Edits to an antibody Fv against a Verrucomicrobiota endonuclease

The target was an endonuclease, or possibly one domain of it, from unclassified Verrucomicrobiota.

Target sequence: MFHVYVLRSSKNGRRYIGSCQNIADRVRQHNNGVSKATRPGIPWSFIHTETFSTRAEAVRKEQYFKTGRGRDELNRLYW

Starting Fv (heavy chain H: and light chain L:, each numbered sequentially): VH: EVQLVESGAEVKKPGASVKVSCKASGYTFTDHRITWVRQAPGQGLEWMGWISPFSGNTNYAQRLQGRVTMTTDTSTSTAYMELRSLRSDDTAVYYCARYRFLLDGEIIKYLDPWGQGTLVTVSS VL: DIQMTQSPSSLSASVGDRVTITCRASQSVYNFVNWYQQKPGKAPKLLISAASRLQSGVPSRFSGSGSGTDFTLTISSLQPDDFATYYCQQMLLEPWTFGQGTKLEIK

Folding the sequences together gives this model.
């Protein structure tokens, strides 16, 4: 199973969008400072996840959430 | 008051299809996903999938992939769930529920409210 | 898929008793666990979200606790209105799975 996830920083309010096979490990890695892109916003929490049976589906959804329309969808869901 | 009102009970034969409706009121329909959950008689709750009224995106339970279609009509604030190729073990009460997400110091996700349920009976 | 295992499957209790129902996830779900109450012929009603957050209008005798894999719903002093079936649910990863339910009956 492949997961798309959206994180929100409690420090600066930014969003981070990614995909992975192990959600718990990936968020722990971000909060431990392993990834340069997310280090300034530690700590991070999940605001959204979606699960797919294929990597291609997850990657496509990740790219969608990075578009203006995908961002608008996330805003509507989480308000 | 937020409400989800479902269509009436249905009796079907094996091989037929059923389409259950779920009319939402009291909130902005496109702001929240609609989730479908079913419950066979005397059994627990089974997640079927969800649909985003905003984008039309869906996610279906793998067991139902190929037999289920979820749609919405934003002009009437109504969600639909169609289940095809019905079998006797599809006999269940079919619920719609509003997916909620809140950011209130923490991430909160739940299903509230639920529709009253639609009994679908599949018998020969 | 994440399995949610409730214990016990059923129990009998008297008005005024303290009741504890547990739910165990097959992997960590953090605090993304909800508890629902269902009475015969009715839709589930949300009681607890985020493992421990009491929903508006739910009596304070209901409480939830836990994180990770182990979660508990507690009714501190059982009332007649509380005889129902209770379900836990995880919402970390799809499919959003429910526990098998715990039927609470009057003794």
């Amino acid at each position: 199973m492949f997961h798309v996830y959206v994180l929100r920083s409690s420090k600066n309010g930014r969003r981070y969008i990614g995909s992975c096979q192990n959600i718990a490990d990936r968020v722990r890695q971000h909060n431990n400072g392993v990834s340069k892109a997310t280090r300034p916003g530690i700590p991070w929490s999940f605001i959204h996840t979606e699960t797919f049976s294929t990597r291609a589906e997850a990657v496509r959804k990740e790219q969608y959430f990075k578009t203006g329309r995908g961002r608008d969808e996330l805003n509507r869901l989480y308000w | 008051e937020v409400q989800l009102v479902e269509s009436g009970a249905e009796v079907k034969k094996p091989g037929a299809s059923v389409k259950v409706s779920c009319k939402a009121s009291g909130y902005t329909f496109t702001d929240h996903r609609i989730t479908w959950v079913r419950q066979a008689p005397g059994q627990g709750l089974e997640w079927m999938g969800w649909i985003s009224p905003f984008s039309g995106n869906t996610n279906y339970a793998q067991r139902l992939q190929g037999r289920v279609t979820m749609t919405t009509d934003t002009s009437t604030s109504t969600a639909y769930m169609e289940l095809r190729s019905l079998r006797s073990d599809d006999t269940a009460v079919y619920y719609c529920a509003r997916y909620r997400f809140l950011l209130d110091g923490e991430i909160i996700k739940y299903l509230d409210p639920w529709g009253q349920g639609t009994l679908v009976t599949v018998s020969s | 898929d994440i399995q949610m295992t409730q214990s016990p499957s059923s129990l009998s209790a008297s008005v005024g008793d303290r009741v504890t129902i547990t739910c165990r996830a097959s992997q960590s779900v953090y605090n993304f666990v909800n508890w629902y109450q269902q009475k015969p012929g009715k839709a589930p009603k949300l009681l607890i979200s985020a493992a421990s957050r009491l929903q508006s209008g739910v009596p304070s005798r209901f409480s939830g606790s836990g994180s990770g894999t182990d979660f508990t719903l507690t009714i501190s002093s059982l009332q007649p209105d509380d005889f129902a079936t209770y379900y836990c649910q995880q919402m970390l990863l799809e499919p959003w799975t429910f526990g098998q339910g715990t039927k609470l009956e009057i003794k």

All structures were modeled, and the effects on binding are estimates that have not been tested experimentally.

1. The first round combined H:R33Y, H:F101E and L:Y30F. H:Arg33 had formed salt bridges with target Glu50 and Glu73 and a hydrogen bond to His48, H:Phe101 had rested on target Ile47 and Tyr78, and L:Tyr30 on target Ala24 and Phe46. Introduced into the starting sequence, the edits produced a predicted loss in binding and were dropped. No reliable complex was obtained, but removing a positive charge beside acidic residues and placing a carboxylate on a hydrophobic patch were both plausible costs.

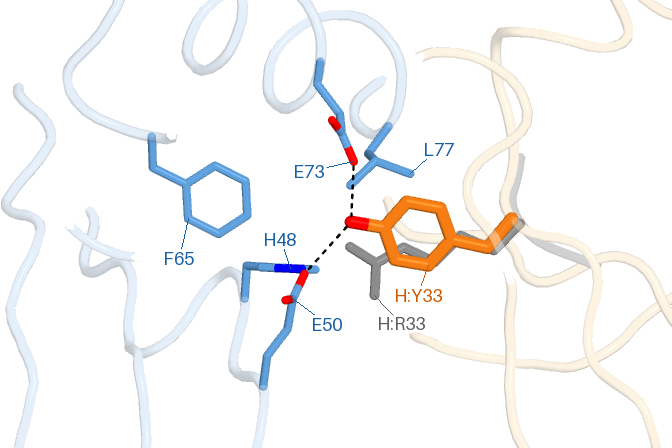
H:R33Y is shown with the old side chain in gray, the new one in orange, and target His48, Glu50, Phe65, Glu73 and Leu77 in blue. The close-ups each come from a single predicted structure, whose polar contacts are dashed; the text follows the consensus of the predictions, so the two can differ.

2. H:S55G was paired with L:L93W. H:Ser55 had hydrogen-bonded to target Glu73, and L:Leu93 had lain against target His3 and Ile23. The variant was predicted to bind far less strongly than the parent sequence, which was retained. Its placement was uncertain. Tryptophan may have been too bulky for the leucine site, and glycine may have loosened CDR-H2.

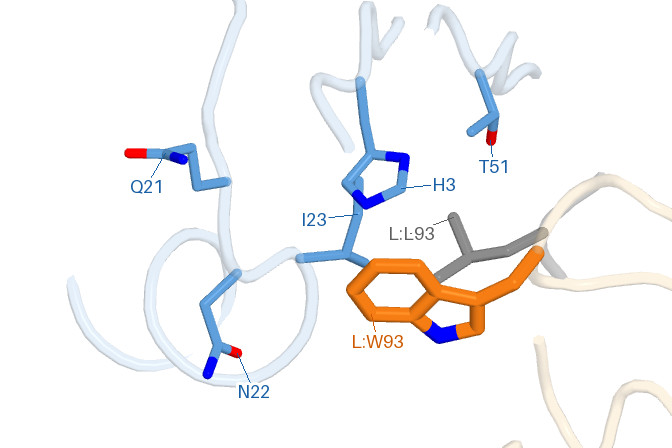
L:L93W is overlaid on the parent pose beside target His3, Gln21, Asn22, Ile23 and Thr51.

3. This round made H:D31S, H:F54I and H:N59Y. H:Asp31 had formed a salt bridge with target Arg76, H:Phe54 had covered target Asp72, Glu73 and Arg76, and H:Asn59 had hydrogen-bonded to the target Thr51 backbone. Predicted binding after the edits was far weaker, and they were discarded. New contacts could not be assigned, although losing both a charge pair and an aromatic face at Arg76 may have weakened the hold on that helix.

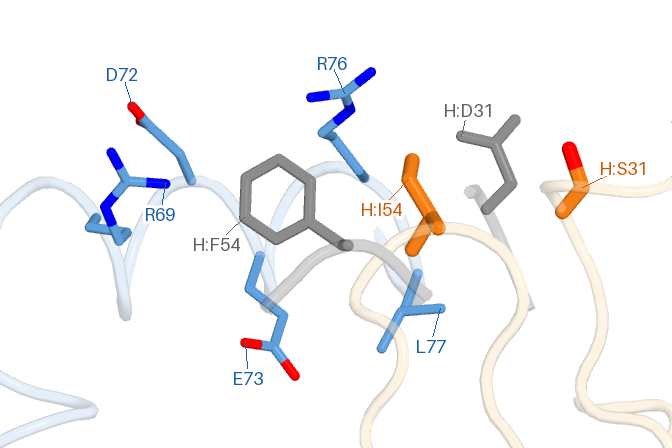
H:F54I and H:D31S are shown with target Arg69, Asp72, Glu73, Arg76 and Leu77.

4. H:F101S was combined with L:Q55E. H:Phe101 had contacted target Ile47 and Tyr78, whereas L:Gln55 had no persistent contact. Introduced into the parent sequence, the pair produced a large predicted gain and was carried forward. H:Ser101 hydrogen-bonded to the target Leu77 backbone and touched Tyr78, while H:Leu103 reached target Trp79 and H:Lys109 met Tyr78. The hydrogen bonds from H:Arg33 to target His48 and H:Ser55 to target Glu73 were lost. Serine may have let CDR-H3 settle against the target's C-terminus, though an indirect contribution from L:Glu55, still outside the interface, was not excluded.

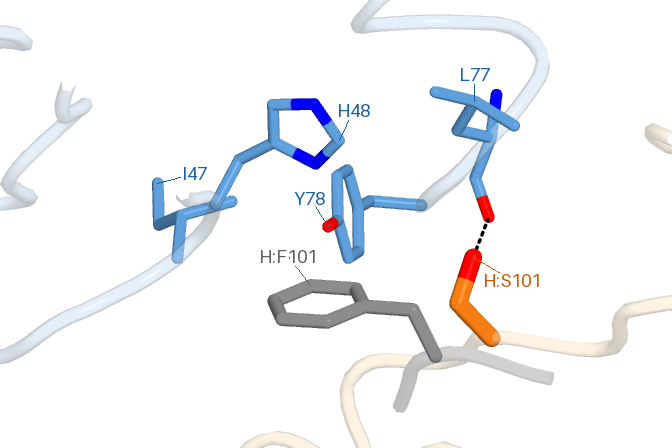
H:F101S is shown with target Ile47, His48, Leu77 and Tyr78.

5. H:S101L and L:Y30F replaced the serine bonded to target Leu77 and a tyrosine resting on target Phe46. The variant was computed to bind far less strongly than the parent sequence and was set aside. H:Leu101 lay against target Leu77 and Tyr78, and L:Phe30 against target Ala24 and Phe46. The backbone bond disappeared, as did the H:Leu103 contact with target Trp79 and a hydrogen bond from L:Glu94 to target Thr51. These losses apparently outweighed the restored bonds of H:Arg33 and H:Ser55.

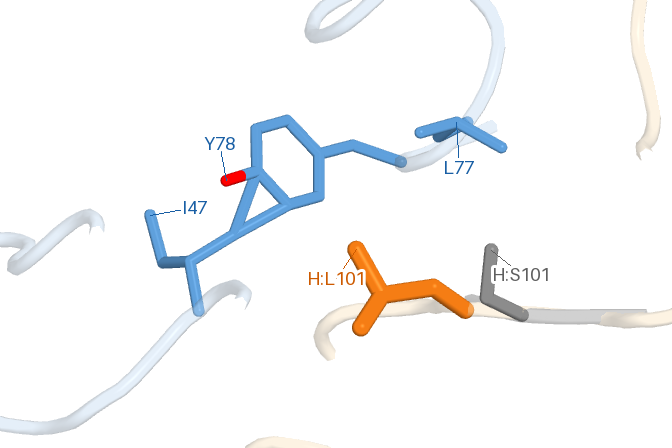
H:S101L is shown with target Ile47, Leu77 and Tyr78.

6. H:S101L and L:Y30F were repeated with H:E106T, at a position lacking stable target contact. Modeled binding after these edits was far weaker, and the parent sequence stood. H:Thr106 also stayed clear of the target, H:Leu101 touched only target Tyr78, and L:Glu94 again lost a bond to target Thr51. The added edit apparently did little to offset the other two.

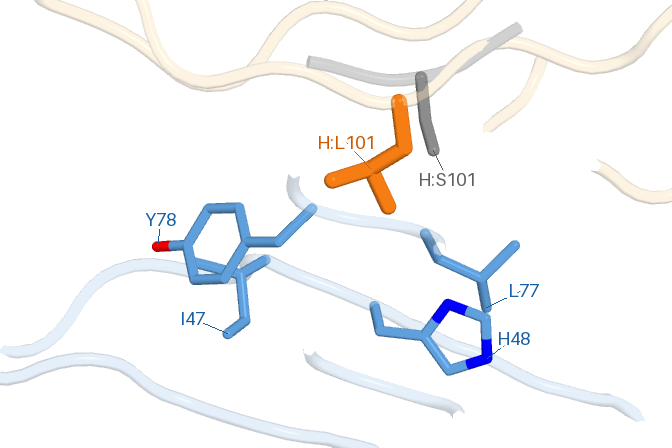
H:S101L is shown with target Ile47, His48, Leu77 and Tyr78.

7. The edits were H:F54W, H:Y99S and H:L103I. H:Phe54 had covered target Arg69, Asp72, Glu73 and Arg76, H:Tyr99 had touched target Leu77, and H:Leu103 target Arg8 and Trp79. In the parent sequence, they produced a predicted loss and were not kept. H:Trp54 no longer reached Asp72, H:Ser99 made no lasting contact, and H:Ile103 shifted to target Tyr78. H:Ser101 also lost its bond to Leu77, suggesting a poorer fit around the target's C-terminus.

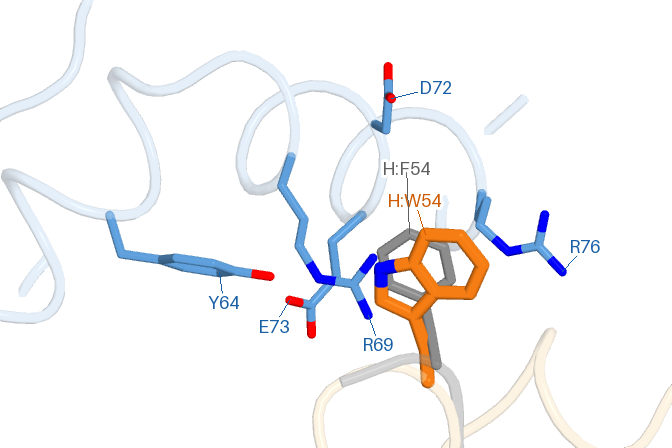
H:F54W is shown with target Tyr64, Arg69, Asp72, Glu73 and Arg76.

8. H:N59K, L:Y30V and L:L93V altered residues that had contacted target Thr51, Phe46 and His3, respectively. The variant was predicted to bind far less strongly than the parent sequence and was dropped. H:Lys59 kept the backbone bond to Thr51 and L:Val93 met target His3 and Ile23, but L:Val30 only grazed target Ala24. Losing the aromatic ring against Phe46 was a plausible cause, though it was not tested alone.

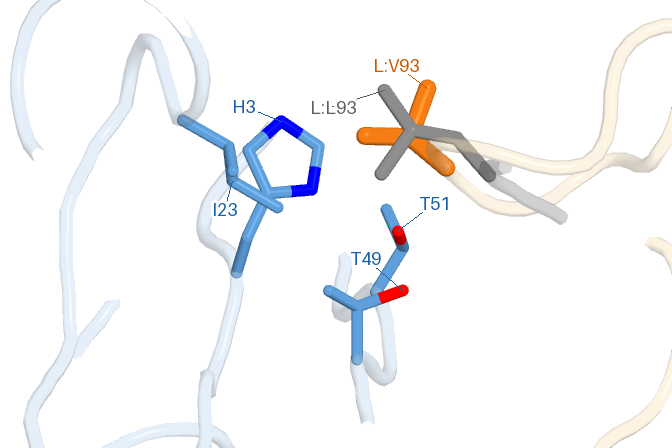
L:L93V is shown with target His3, Ile23, Thr49 and Thr51.

9. H:F54Y and L:Y30S changed the rings lying on the target's Arg69 to Arg76 stretch and on its Phe46, respectively. Expected binding after the edits was far weaker, and neither was kept. The model gave no dependable arrangement. Serine was probably too small to cover Phe46, and the added hydroxyl of H:Tyr54 may have fitted poorly against the helix.

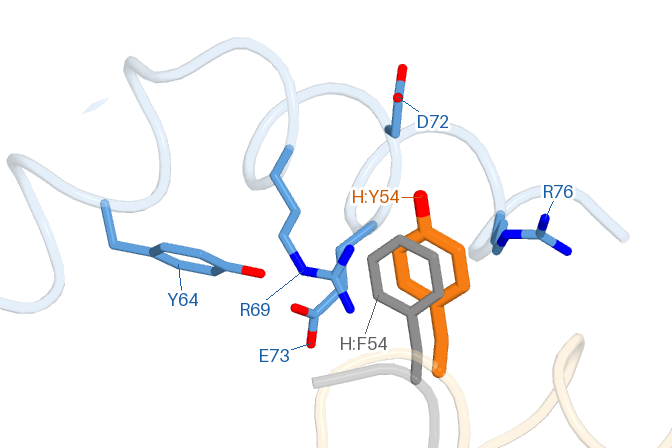
H:F54Y is shown with target Tyr64, Arg69, Asp72, Glu73 and Arg76.

10. H:S101L and L:Y30F were combined with L:E94D, where the glutamate had hydrogen-bonded to the backbone and side chain of target Thr51. Introduced into the parent sequence, they produced a predicted gain, and all were carried forward. L:Asp94 preserved those bonds and fitted against target Glu50 and Thr51. H:Leu101 contacted target Ile47, Leu77 and Tyr78, and L:Phe30 target Ala24, Val27 and Phe46. H:Arg33 regained target His48 but lost its salt bridge to Glu50. Only L:E94D distinguished this variant from round 5, so it accounted for the reversal in this background. The shorter side chain may have allowed a closer approach, seating the hydrophobic residues more fully.

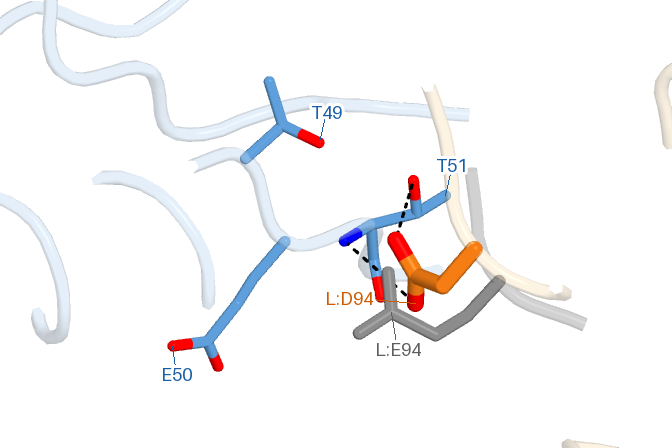
L:E94D is shown with target Thr49, Glu50 and Thr51.

11. H:F54D and L:D94S replaced the ring on target Asp72, Glu73 and Arg76 and the aspartate bonded to target Thr51. The variant was modeled as binding far less strongly than the parent sequence and was discarded. Its contacts were unresolved. H:Asp54 was probably repelled by Asp72 and Glu73, and serine may not have reproduced the bonds to Thr51.

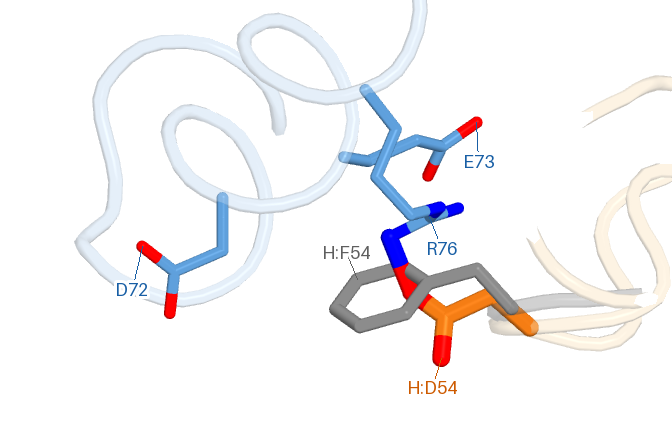
H:F54D is shown with target Asp72, Glu73 and Arg76.

12. H:D31Q and L:F30I changed the salt-bridge partner of target Arg76 and the ring spanning target Ala24, Val27 and Phe46. Predicted binding after the edits was weaker, so the parent sequence remained. H:Gln31 merely brushed Arg76, and L:Ile30 retained only Phe46. The missing charge, the reduced hydrophobic coverage or both could explain the result.

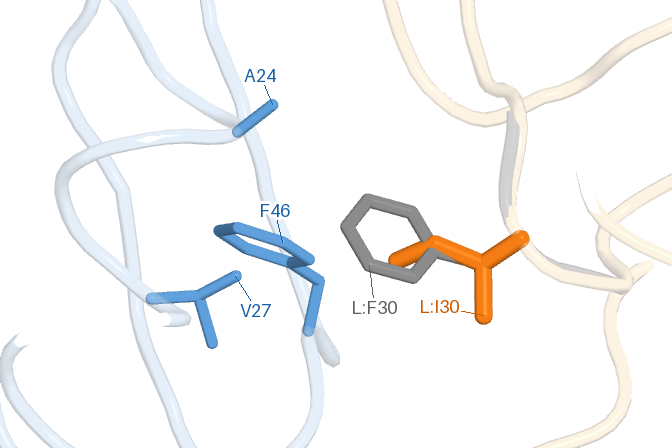
L:F30I is shown with target Ala24, Val27 and Phe46.

13. H:K109H was paired with H:Y110Q. H:Lys109 had hydrogen-bonded to the target Phe46 backbone and leaned on Ile47, while H:Tyr110 had no consistent contact. In the parent sequence, the pair produced a predicted gain and was adopted. H:His109 made the same contacts as the lysine, and H:Gln110 remained off the target. The contacts did not explain the improvement.

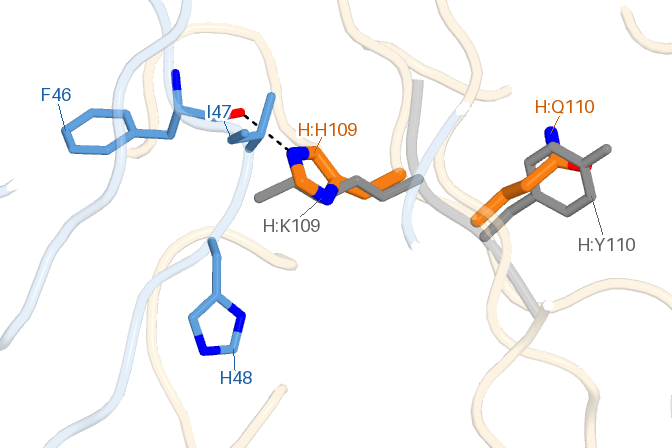
H:K109H and H:Y110Q are shown with target Phe46, Ile47 and His48.

14. L:L92I and L:D94K both fell in CDR-L3. L:Leu92 had sat against target Ile23 and Phe46, its backbone bonded to Thr49, and L:Asp94 had engaged target Glu50 and Thr51. The variant was predicted to bind far less strongly than the parent sequence and was not retained. It could not be placed reliably. Although lysine might seem suited to Glu50, its length and inability to accept hydrogen bonds may have disrupted the fit at Thr51, while isoleucine's branching may have disturbed the adjacent packing.

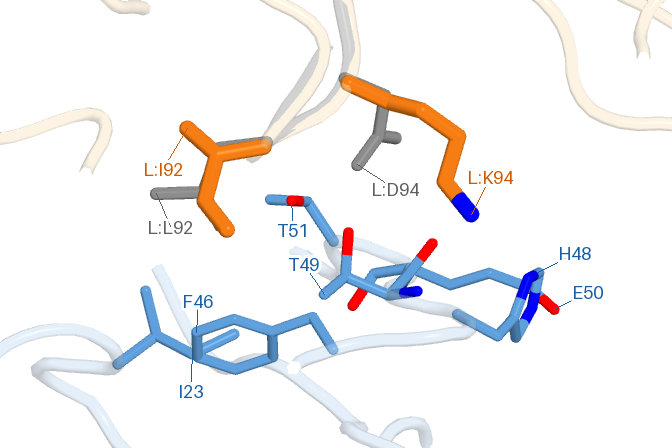
L:D94K and L:L92I are overlaid on the parent pose beside target Ile23, Phe46, His48, Thr49, Glu50 and Thr51.

15. This round made H:R33Q, H:L101F and H:L103I. H:Arg33 had bonded to target His48, H:Leu101 had touched target Ile47, Leu77 and Tyr78, and H:Leu103 target Arg8 and Tyr78. Computed binding after the edits was far weaker, and they were dropped. No clear binding mode emerged. Loss of positive charge near an acidic surface and reshaping of the CDR-H3 side chains were both possible causes.

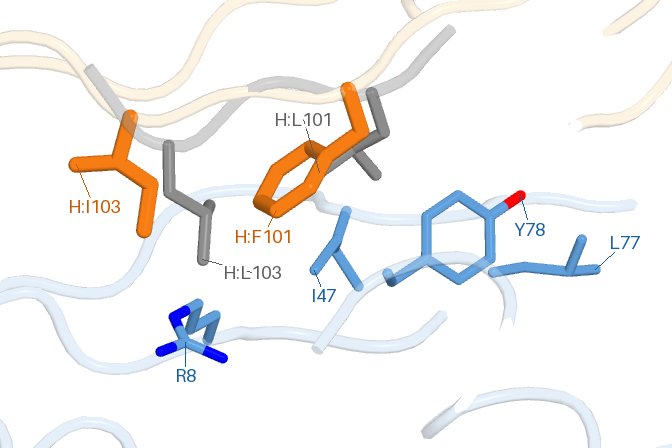
H:L101F and H:L103I are shown with target Arg8, Ile47, Leu77 and Tyr78.

16. H:S52F and L:L92W enlarged a serine in marginal contact with target Glu73 and the leucine on target Ile23 and Phe46. The variant was expected to bind far less strongly than the parent sequence, which was kept. Its orientation was uncertain, but either ring may have crowded the interface.

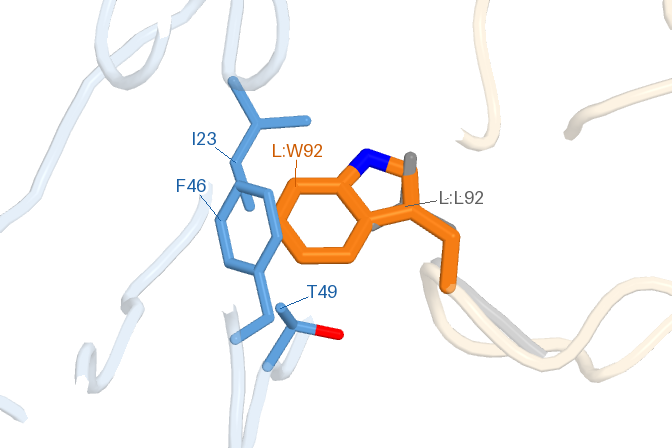
L:L92W is overlaid on the parent pose beside target Ile23, Phe46 and Thr49.

The best design came from round 13 and carried H:F101L, H:K109H, H:Y110Q, L:Y30F, L:Q55E and L:E94D. It was predicted to bind far more strongly than the starting Fv, with a confidently modeled interface.

Final sequence: VH: EVQLVESGAEVKKPGASVKVSCKASGYTFTDHRITWVRQAPGQGLEWMGWISPFSGNTNYAQRLQGRVTMTTDTSTSTAYMELRSLRSDDTAVYYCARYRLLLDGEIIHQLDPWGQGTLVTVSS VL: DIQMTQSPSSLSASVGDRVTITCRASQSVFNFVNWYQQKPGKAPKLLISAASRLESGVPSRFSGSGSGTDFTLTISSLQPDDFATYYCQQMLLDPWTFGQGTKLEIK

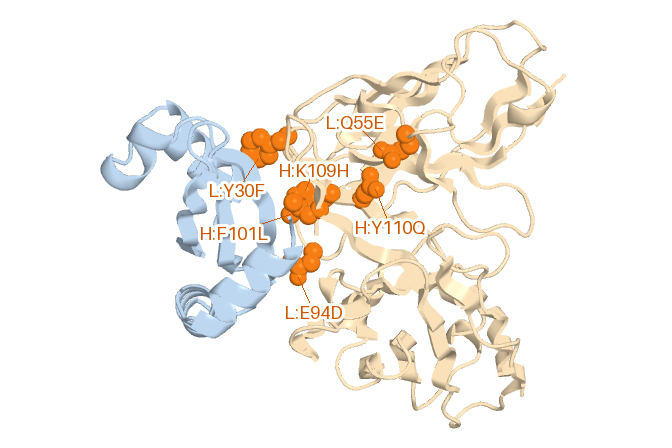
The final complex is shown with the target in pale blue, the binder in pale orange and side chains that differ from the start as orange spheres.

Overall, the predictions favored hydrophobic coverage of the surface around target Phe46 and Ile47. This came from an aromatic ring at L:30, leucines at L:92 and L:93 against target Ile23, H:Ile107 along the strand, and leucines at H:101 and H:103 beside target Tyr78. H:Leu101 with L:Phe30 was favored only alongside L:Asp94, whereas serine at H:101 had served well with L:Glu94. Polar groups secured the same target strand, with the short acid L:Asp94 at Thr51, H:Arg33 at His48 and H:His109 at the Phe46 backbone. On the target helix, the favored arrangement was the plain ring of H:Phe54, flanked by H:Asp31 opposite Arg76 and by H:Ser55 and H:Asn57 bonded to Glu73.

Because edits were made in groups, most individual preferences remained inferences. The predictions disfavored variants with bulky rings at H:52, L:92 or L:93, nonaromatic residues at L:30, serine or lysine at L:94, neutral residues at H:31 or H:33, or any of the tested replacements for H:Phe54.